Client: The target is a SnoaL-like domain-containing protein from Allokutzneria.

Target sequence: MAAEKKNFTVEVWADFWKDPLAATGGETVLADDIVGHWPGDPEPVRGLRDYTARIQRLLTEMPTLRLELLSHATSGDAVFLHYVARGTGVDGPFETQGMDRLTLRDGLVVENLIRYDEAVFTRALGRS

Starting antibody Fv, each chain numbered sequentially: VH: QVQLQQSRAELARPGASVKMSCKASGYSFTGSIMQWVKQRPGQALEWIGYILPENGLIKNNQKFKDKATLTADKSSSTAYMQLSSLTSDDSAVYYCARQHGRSIYWGQGTTLTVSS VL: DIVLTQSPAILSVTPGDSVSLSCRASQSVRELLHWYQQRSHESPRLLITYANERASGIPSRFSGNGSGTDFTLNINSVETEDFGMYFCQQFDLNQHTFGGGTKLEIK

Here is the predicted structure of the unmutated complex.
Amino acid sequence: MAAEKKNFTVEVWADFWKDPLAATGGETVLADDIVGHWPGDPEPVRGLRDYTARIQRLLTEMPTLRLELLSHATSGDAVFLHYVARGTGVDGPFETQGMDRLTLRDGLVVENLIRYDEAVFTRALGRS
Amino acid sequence: QVQLQQSRAELARPGASVKMSCKASGYSFTGSIMQWVKQRPGQALEWIGYILPENGLIKNNQKFKDKATLTADKSSSTAYMQLSSLTSDDSAVYYCARQHGRSIYWGQGTTLTVSS
Amino acid sequence: DIVLTQSPAILSVTPGDSVSLSCRASQSVRELLHWYQQRSHESPRLLITYANERASGIPSRFSGNGSGTDFTLNINSVETEDFGMYFCQQFDLNQHTFGGGTKLEIK
């Protein structure tokens, strides 16, 4: 299963998030030692196995979730991605904006700092 | 309250087809997957597949790819499963189950009896 | 395909006993594993999500642990309503698989 690693590009990120439940191969741009920082999580998620499981849990809980890239910028090894998240929650459609700051090492993502309005997702999932 | 109401028990002849329904209420039908599961008497649960009603995406257990056809009707919030070319091995209780968020809700089951 | 093997097939206990039920996957499913209870003539009931997270409304006597290939459901101080079938389910990738089940019965 471990596919050959490929260098991260913004296009790869955008293509994955257009239809992530149908997508394949998203792990190929992620380093095996990736660290993810989700809002509301008490500890970061460490390692490719747990990182991808965290995303699979998100997509299992919100299978309609899509992210549309609005803008991006690069500063050194960091890539900043500004997006709008859309999906259908328990009370109907929702939309919110978020940002990922990715850190690259040798073309692979080694860190993702994720920031979005956690309350919107909490309400969409029915976790008041 | 989330509820899944499944259609009534079916009696069918070998070679026929049946179409079962699973009507969802209590939250958005299009925002979550609807799974289908088979359970023969005294046996384990067997995953058939799921549909995402929002866009019609289907994932199947390969065993059931030619046996079960999954559809959804957004206007009635109802998912359907059609079983074709029935044999006695298809006699079972069939459940729908709805995964949304961290919750999984199960219908009451539809019993299918295939007899000659 | 991923196979889940549950053991033991039957576990006979007295109310008040503590028990552990095993689910072993033929390959890693990470933490993507659920546990269900099914009482006679009822639909399955979700107990544990993602290997170790209790579902809403599930009593604290139920707990889960494990990751990768080896998973355990623990029931501390079994109560009379706990008798029935227990199933594990994996949902890694685009396929789901159920285990063969463990029947928890009164001794």

Consultant: All structures and outcomes here are computed, not measured, so real binding may differ.

Client: Suppose L:E31K, in light-chain CDR-L1, were present. Would binding be poorer?

Consultant: No, it is predicted to be about as good. Neither glutamate nor lysine makes a steady target contact, which probably explains why reversing the charge matters little. The starting design remains the reference.

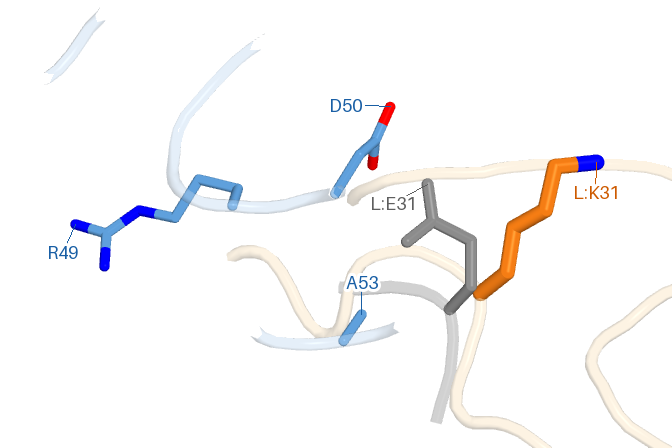
L:E31K near target R49, D50 and A53, with the old side chain gray, the new one orange and target residues blue. The close-ups each come from a single predicted structure, whose polar contacts are dashed; the text follows the consensus of the predictions, so the two can differ.

Client: Does L:L32V, next door, enhance affinity over the reference?

Consultant: No, predicted affinity is comparable. Leucine rests against R57 on a target helix, while the shorter valine has no steady partner. The L:E53 salt bridge to R57 also goes, but L:F91 gains contact with target T60, perhaps compensating. We keep leucine.

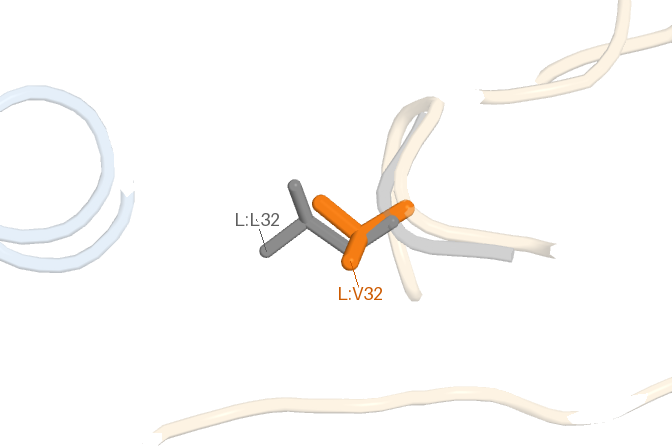
L:L32V, with the old binder overlaid on the new pose and no target residue near enough to draw.

Client: Is H:L52M, in heavy-chain CDR-H2, predicted to bind more strongly?

Consultant: No, it appears comparable. Both hydrophobic side chains cover target loop residues P63 and T64. Methionine also reaches target L21, and L:R30 gains a hydrogen bond to the target R49 backbone, without clear benefit. The reference stands.

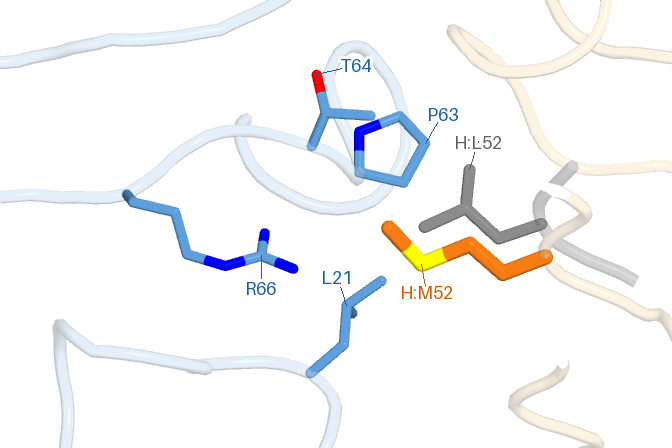
H:L52M with target L21, P63, T64 and R66.

Client: Does H:S28P/L:E53R improve complementarity?

Consultant: No, modelled binding is essentially unchanged. In CDR-H1, serine grazes target T88, whereas proline nestles against T88 and V90. H:H100 also gains contacts with target G89, A124 and L125. In CDR-L2, however, arginine replaces the salt bridge to target R57 with a like-charge pairing. Gains and losses may cancel, and neither mutation is kept.

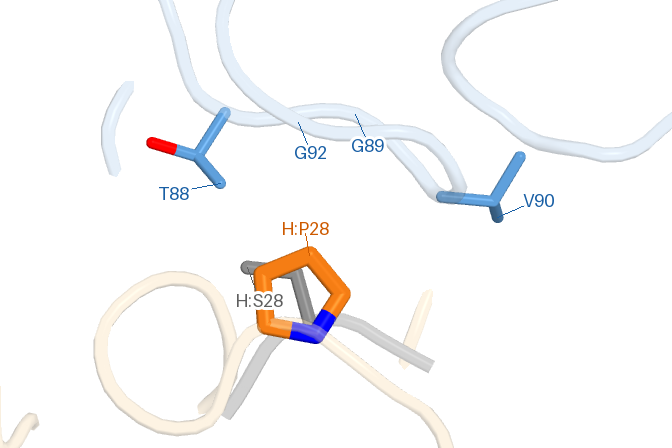
H:S28P with target T88, G89, V90 and G92.

Client: Real talk, is H:G101T bad news for binding?

Consultant: No, the prediction is neutral. This CDR-H3 glycine only brushes target E61 and L125, while threonine sits against L125. There seems to be room for a side chain but little reward, so glycine stays.

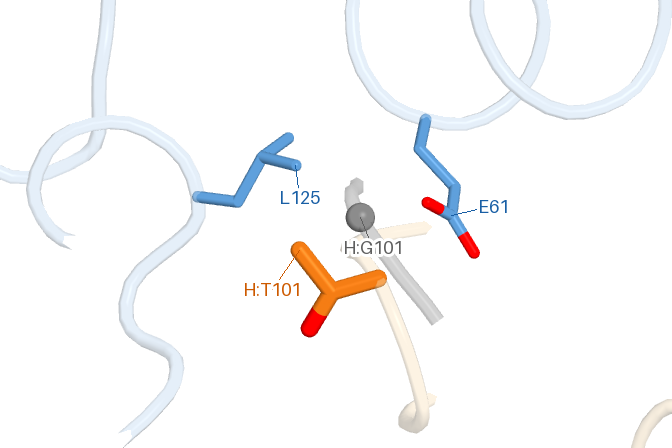
H:G101T with target E61 and L125.

Client: Suppose we had H:S32A. Would that be a poorer binder?

Consultant: No, a better one in the prediction. Serine and alanine both just skim target P63, so the local contact doesn't explain it. Elsewhere, L:R30 gains a hydrogen bond to the target R49 backbone and L:F91 meets target T60. Removing the hydroxyl may subtly reseat CDR-H1. This becomes the reference.

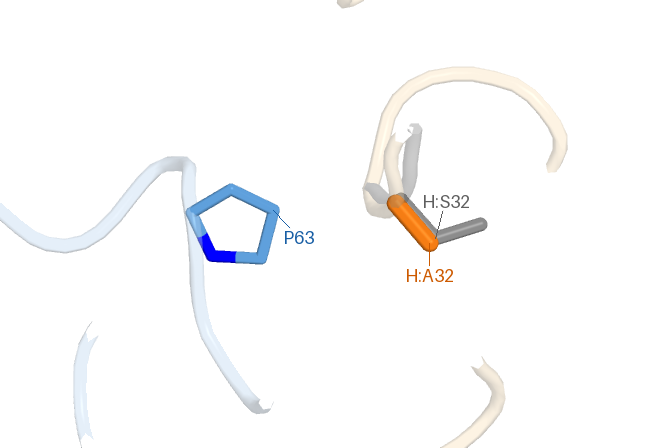
H:S32A beside target P63.

Client: Does adding H:G31L enhance affinity?

Consultant: No, predicted affinity is diminished. This CDR-H1 glycine lightly touches target P63, T64 and T88. Leucine presses against G89 and V90 instead, and H:Q99 loses its contact with target T60. The bulk may shift the heavy chain, or the loop may need glycine's flexibility. We drop it.

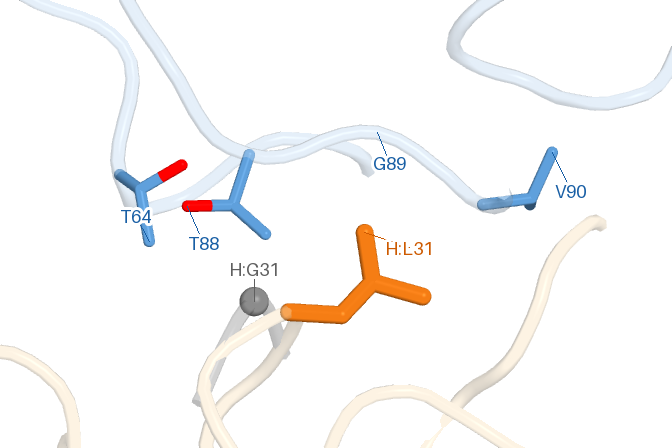
H:G31L with target T64, T88, G89 and V90.

Client: Is the H:L57Y variant predicted to bind more strongly?

Consultant: No, it looks comparable. Leucine and tyrosine at this CDR-H2 position both lie against helical target residues L21 and A22, a nonpolar patch that seems to accept either. L:R30 loses its hydrogen bond to the target R49 backbone. The reference is unchanged.

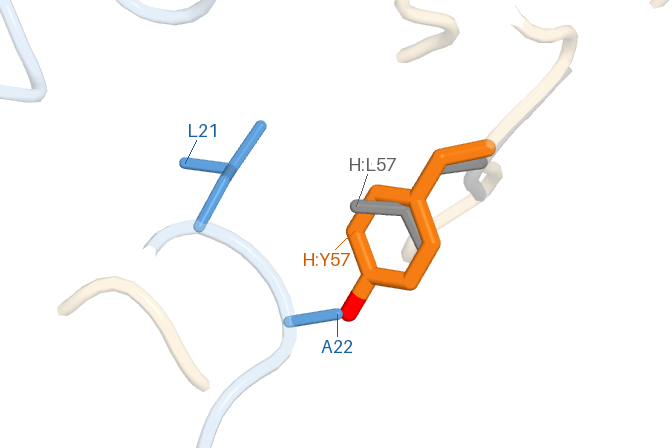
H:L57Y against target L21 and A22.

Client: Does L:L93N, in CDR-L3, improve complementarity?

Consultant: Yes, predicted binding improves. Leucine contacts target L21, Q56 and L59. Asparagine gives up that packing, but its backbone hydrogen-bonds to Q56. L:R30 bonds to Q56 too, while L:F91 leaves target T60. The smaller, polar residue may let the light chain settle around the glutamine's amide, which can both donate and accept hydrogen bonds. The reference now carries H:S32A/L:L93N.

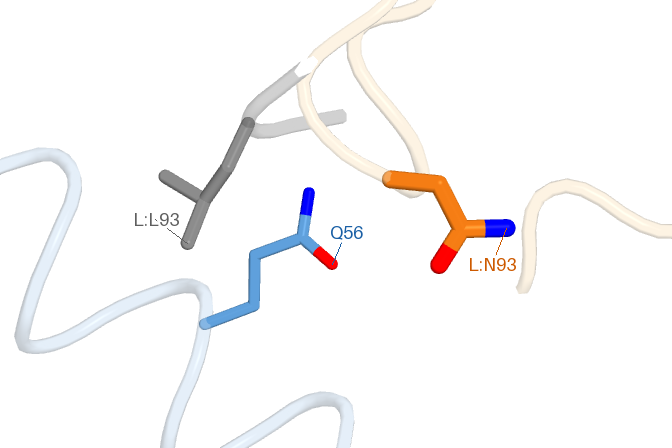
L:L93N beside target Q56, with the old binder overlaid on the new pose.

Client: Is H:G101A bad news for binding?

Consultant: No, it is neutral in the prediction. Glycine's light touches on target E61, V90 and L125 give way to packing against L125, and L:S28 gains a hydrogen bond to target R49. As with threonine, reaching L125 brings no clear advantage, so we keep glycine.

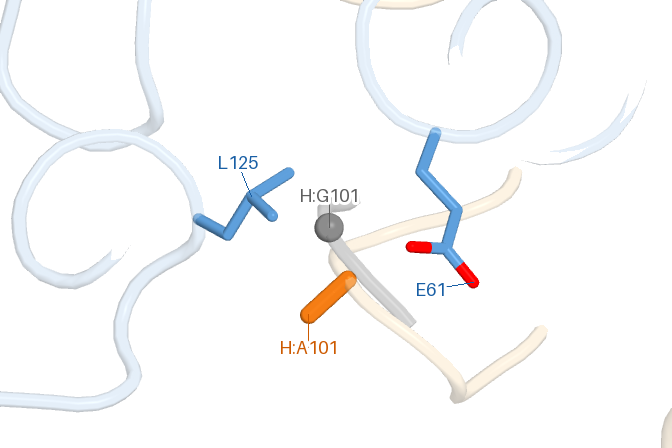
H:G101A with target E61 and L125.

Client: Suppose L:Y50V/L:D92K were present. Would binding be poorer?

Consultant: Yes, far poorer by prediction, with no reliable bound arrangement. The CDR-L2 tyrosine lies against target R57 and E61 and hydrogen-bonds to E61, while the CDR-L3 aspartate grazes Q56. Valine lacks the ring and hydroxyl, and lysine adds positive charge near an arginine-bearing helix. Either or both could be responsible, and neither is kept.

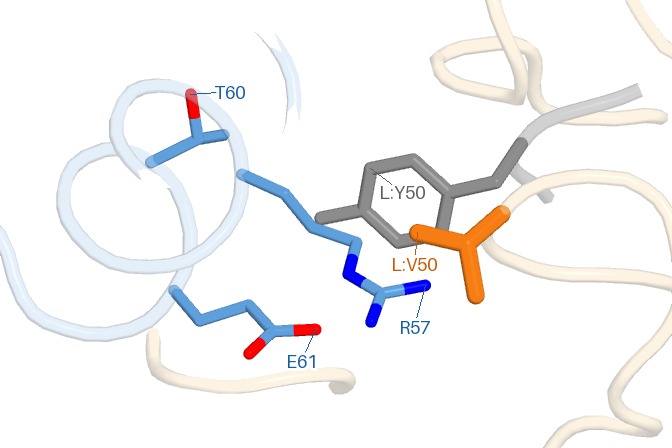
L:Y50V with target R57, T60 and E61.

Client: Does L:L32K enhance affinity over the reference?

Consultant: No, predicted affinity falls sharply, and the binder has no convincing placement. Leucine in this reference leans on target Q56. Since valine is tolerated in the starting design, lost leucine packing seems a less likely cause than a long, charged side chain in a snug spot near target R57. Leucine stays.

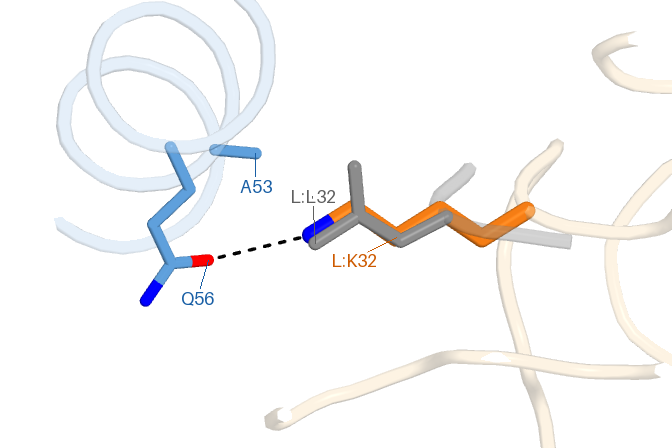
L:L32K with target A53 and Q56.

Client: Is L:R30K predicted to bind more strongly?

Consultant: No, about equally. This CDR-L1 arginine lies along target R49 and A53 and hydrogen-bonds to T52, Q56 and the R49 backbone. Lysine preserves the packing and the Q56 bond, which may suffice, although L:F91 and L:N93 lose their backbone bonds to Q56. We retain arginine.

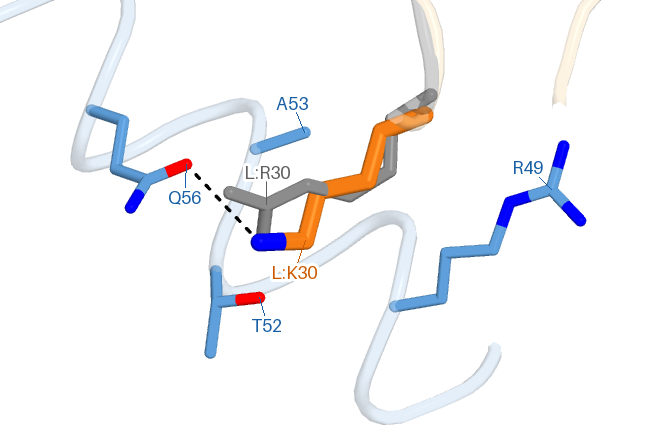
L:R30K with target R49, T52, A53 and Q56.

Client: Does H:L57Y/H:H100G improve complementarity?

Consultant: Yes, modelled binding improves. Tyrosine covers target L21 and A22, as leucine does. In CDR-H3, histidine rests on target V90, whereas glycine only skims T60 and E61. H:S28 now hydrogen-bonds to the backbone of target V90 and G92, and H:L52 reaches L21. H:R102 loses its salt bridge to target E61 but also escapes the like charge of R57.

Removing histidine may let CDR-H1 approach V90. H:L57Y alone is neutral on an earlier reference, which hints at the glycine, but H:H100G is never tested alone. Both join the reference.

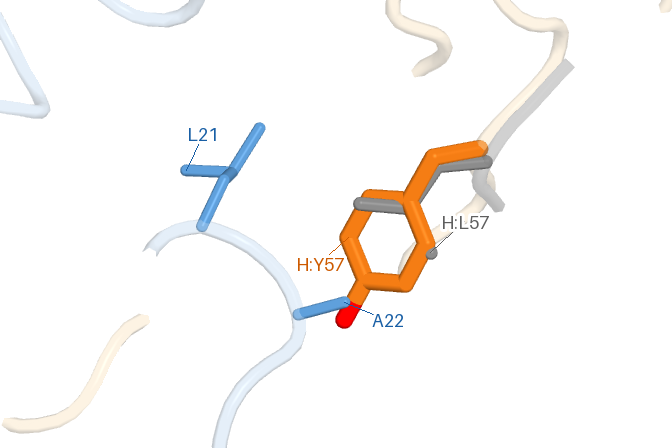
H:L57Y, from the paired variant, against target L21 and A22.

Client: Real talk, is L:D92T/L:N93L bad news?

Consultant: Yes, predicted binding suffers badly. Threonine, like aspartate, only grazes target Q56, and leucine loses the backbone hydrogen bond to it. H:S28 loses its bonds to target V90 and G92, while H:R102 leaves L125 and returns to E61 and R57. This fits the earlier preference for asparagine, though losing aspartate may also matter. Neither mutation is kept.

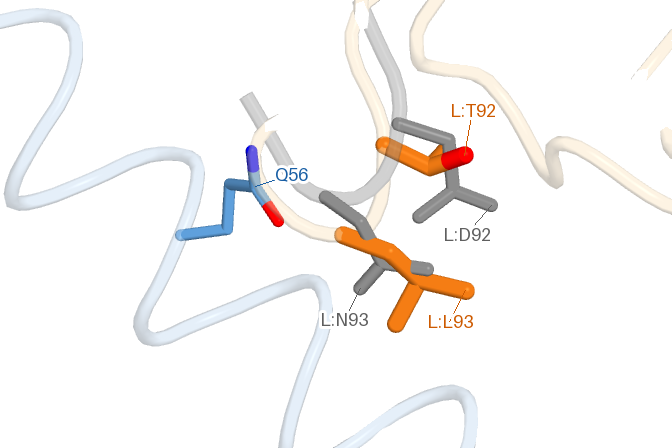
L:D92T/L:N93L beside target Q56.

Client: Which design is best overall?

Consultant: The one carrying H:S32A/H:L57Y/H:H100G/L:L93N. It is predicted to bind far better than the start, with a confidently modelled interface.

Its sequence is: VH: QVQLQQSRAELARPGASVKMSCKASGYSFTGAIMQWVKQRPGQALEWIGYILPENGYIKNNQKFKDKATLTADKSSSTAYMQLSSLTSDDSAVYYCARQGGRSIYWGQGTTLTVSS VL: DIVLTQSPAILSVTPGDSVSLSCRASQSVRELLHWYQQRSHESPRLLITYANERASGIPSRFSGNGSGTDFTLNINSVETEDFGMYFCQQFDNNQHTFGGGTKLEIK

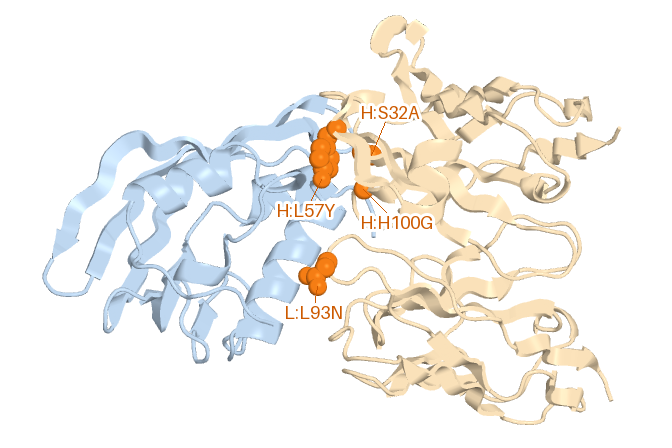
The final complex, with the target pale blue, the binder pale orange and side chains differing from the start as orange spheres.

Client: What does this target want from a binder?

Consultant: Along the target helix from R49 to E61, the predictions favor hydrogen bonds to Q56, supplied by L:R30 and the backbones of L:F91 and L:N93. Position L:30 accepts arginine or lysine, L:32 suits a nonpolar residue, and L:93 prefers asparagine to leucine. Target R57 meets the aromatic L:Y50 and acidic L:E53, though that salt bridge appears dispensable.

On the heavy chain, they favor nonpolar surfaces at H:I33, H:L52 and H:Y57 over target P63, T64, L21 and A22. H:E54 pairs with target R66 and H:Q99 rests on T60, both untested by mutation. Small residues at H:31, H:32 and probably H:100 suit the fit, with H:S28 bonding to the target backbone around V90.

The predictions argue against leucine at H:31, lysine at L:32, and the pairs L:Y50V/L:D92K and L:D92T/L:N93L. Both pairs remove L:D92, so keeping it is prudent. Extra packing at H:52 or H:101 brings no clear predicted gain.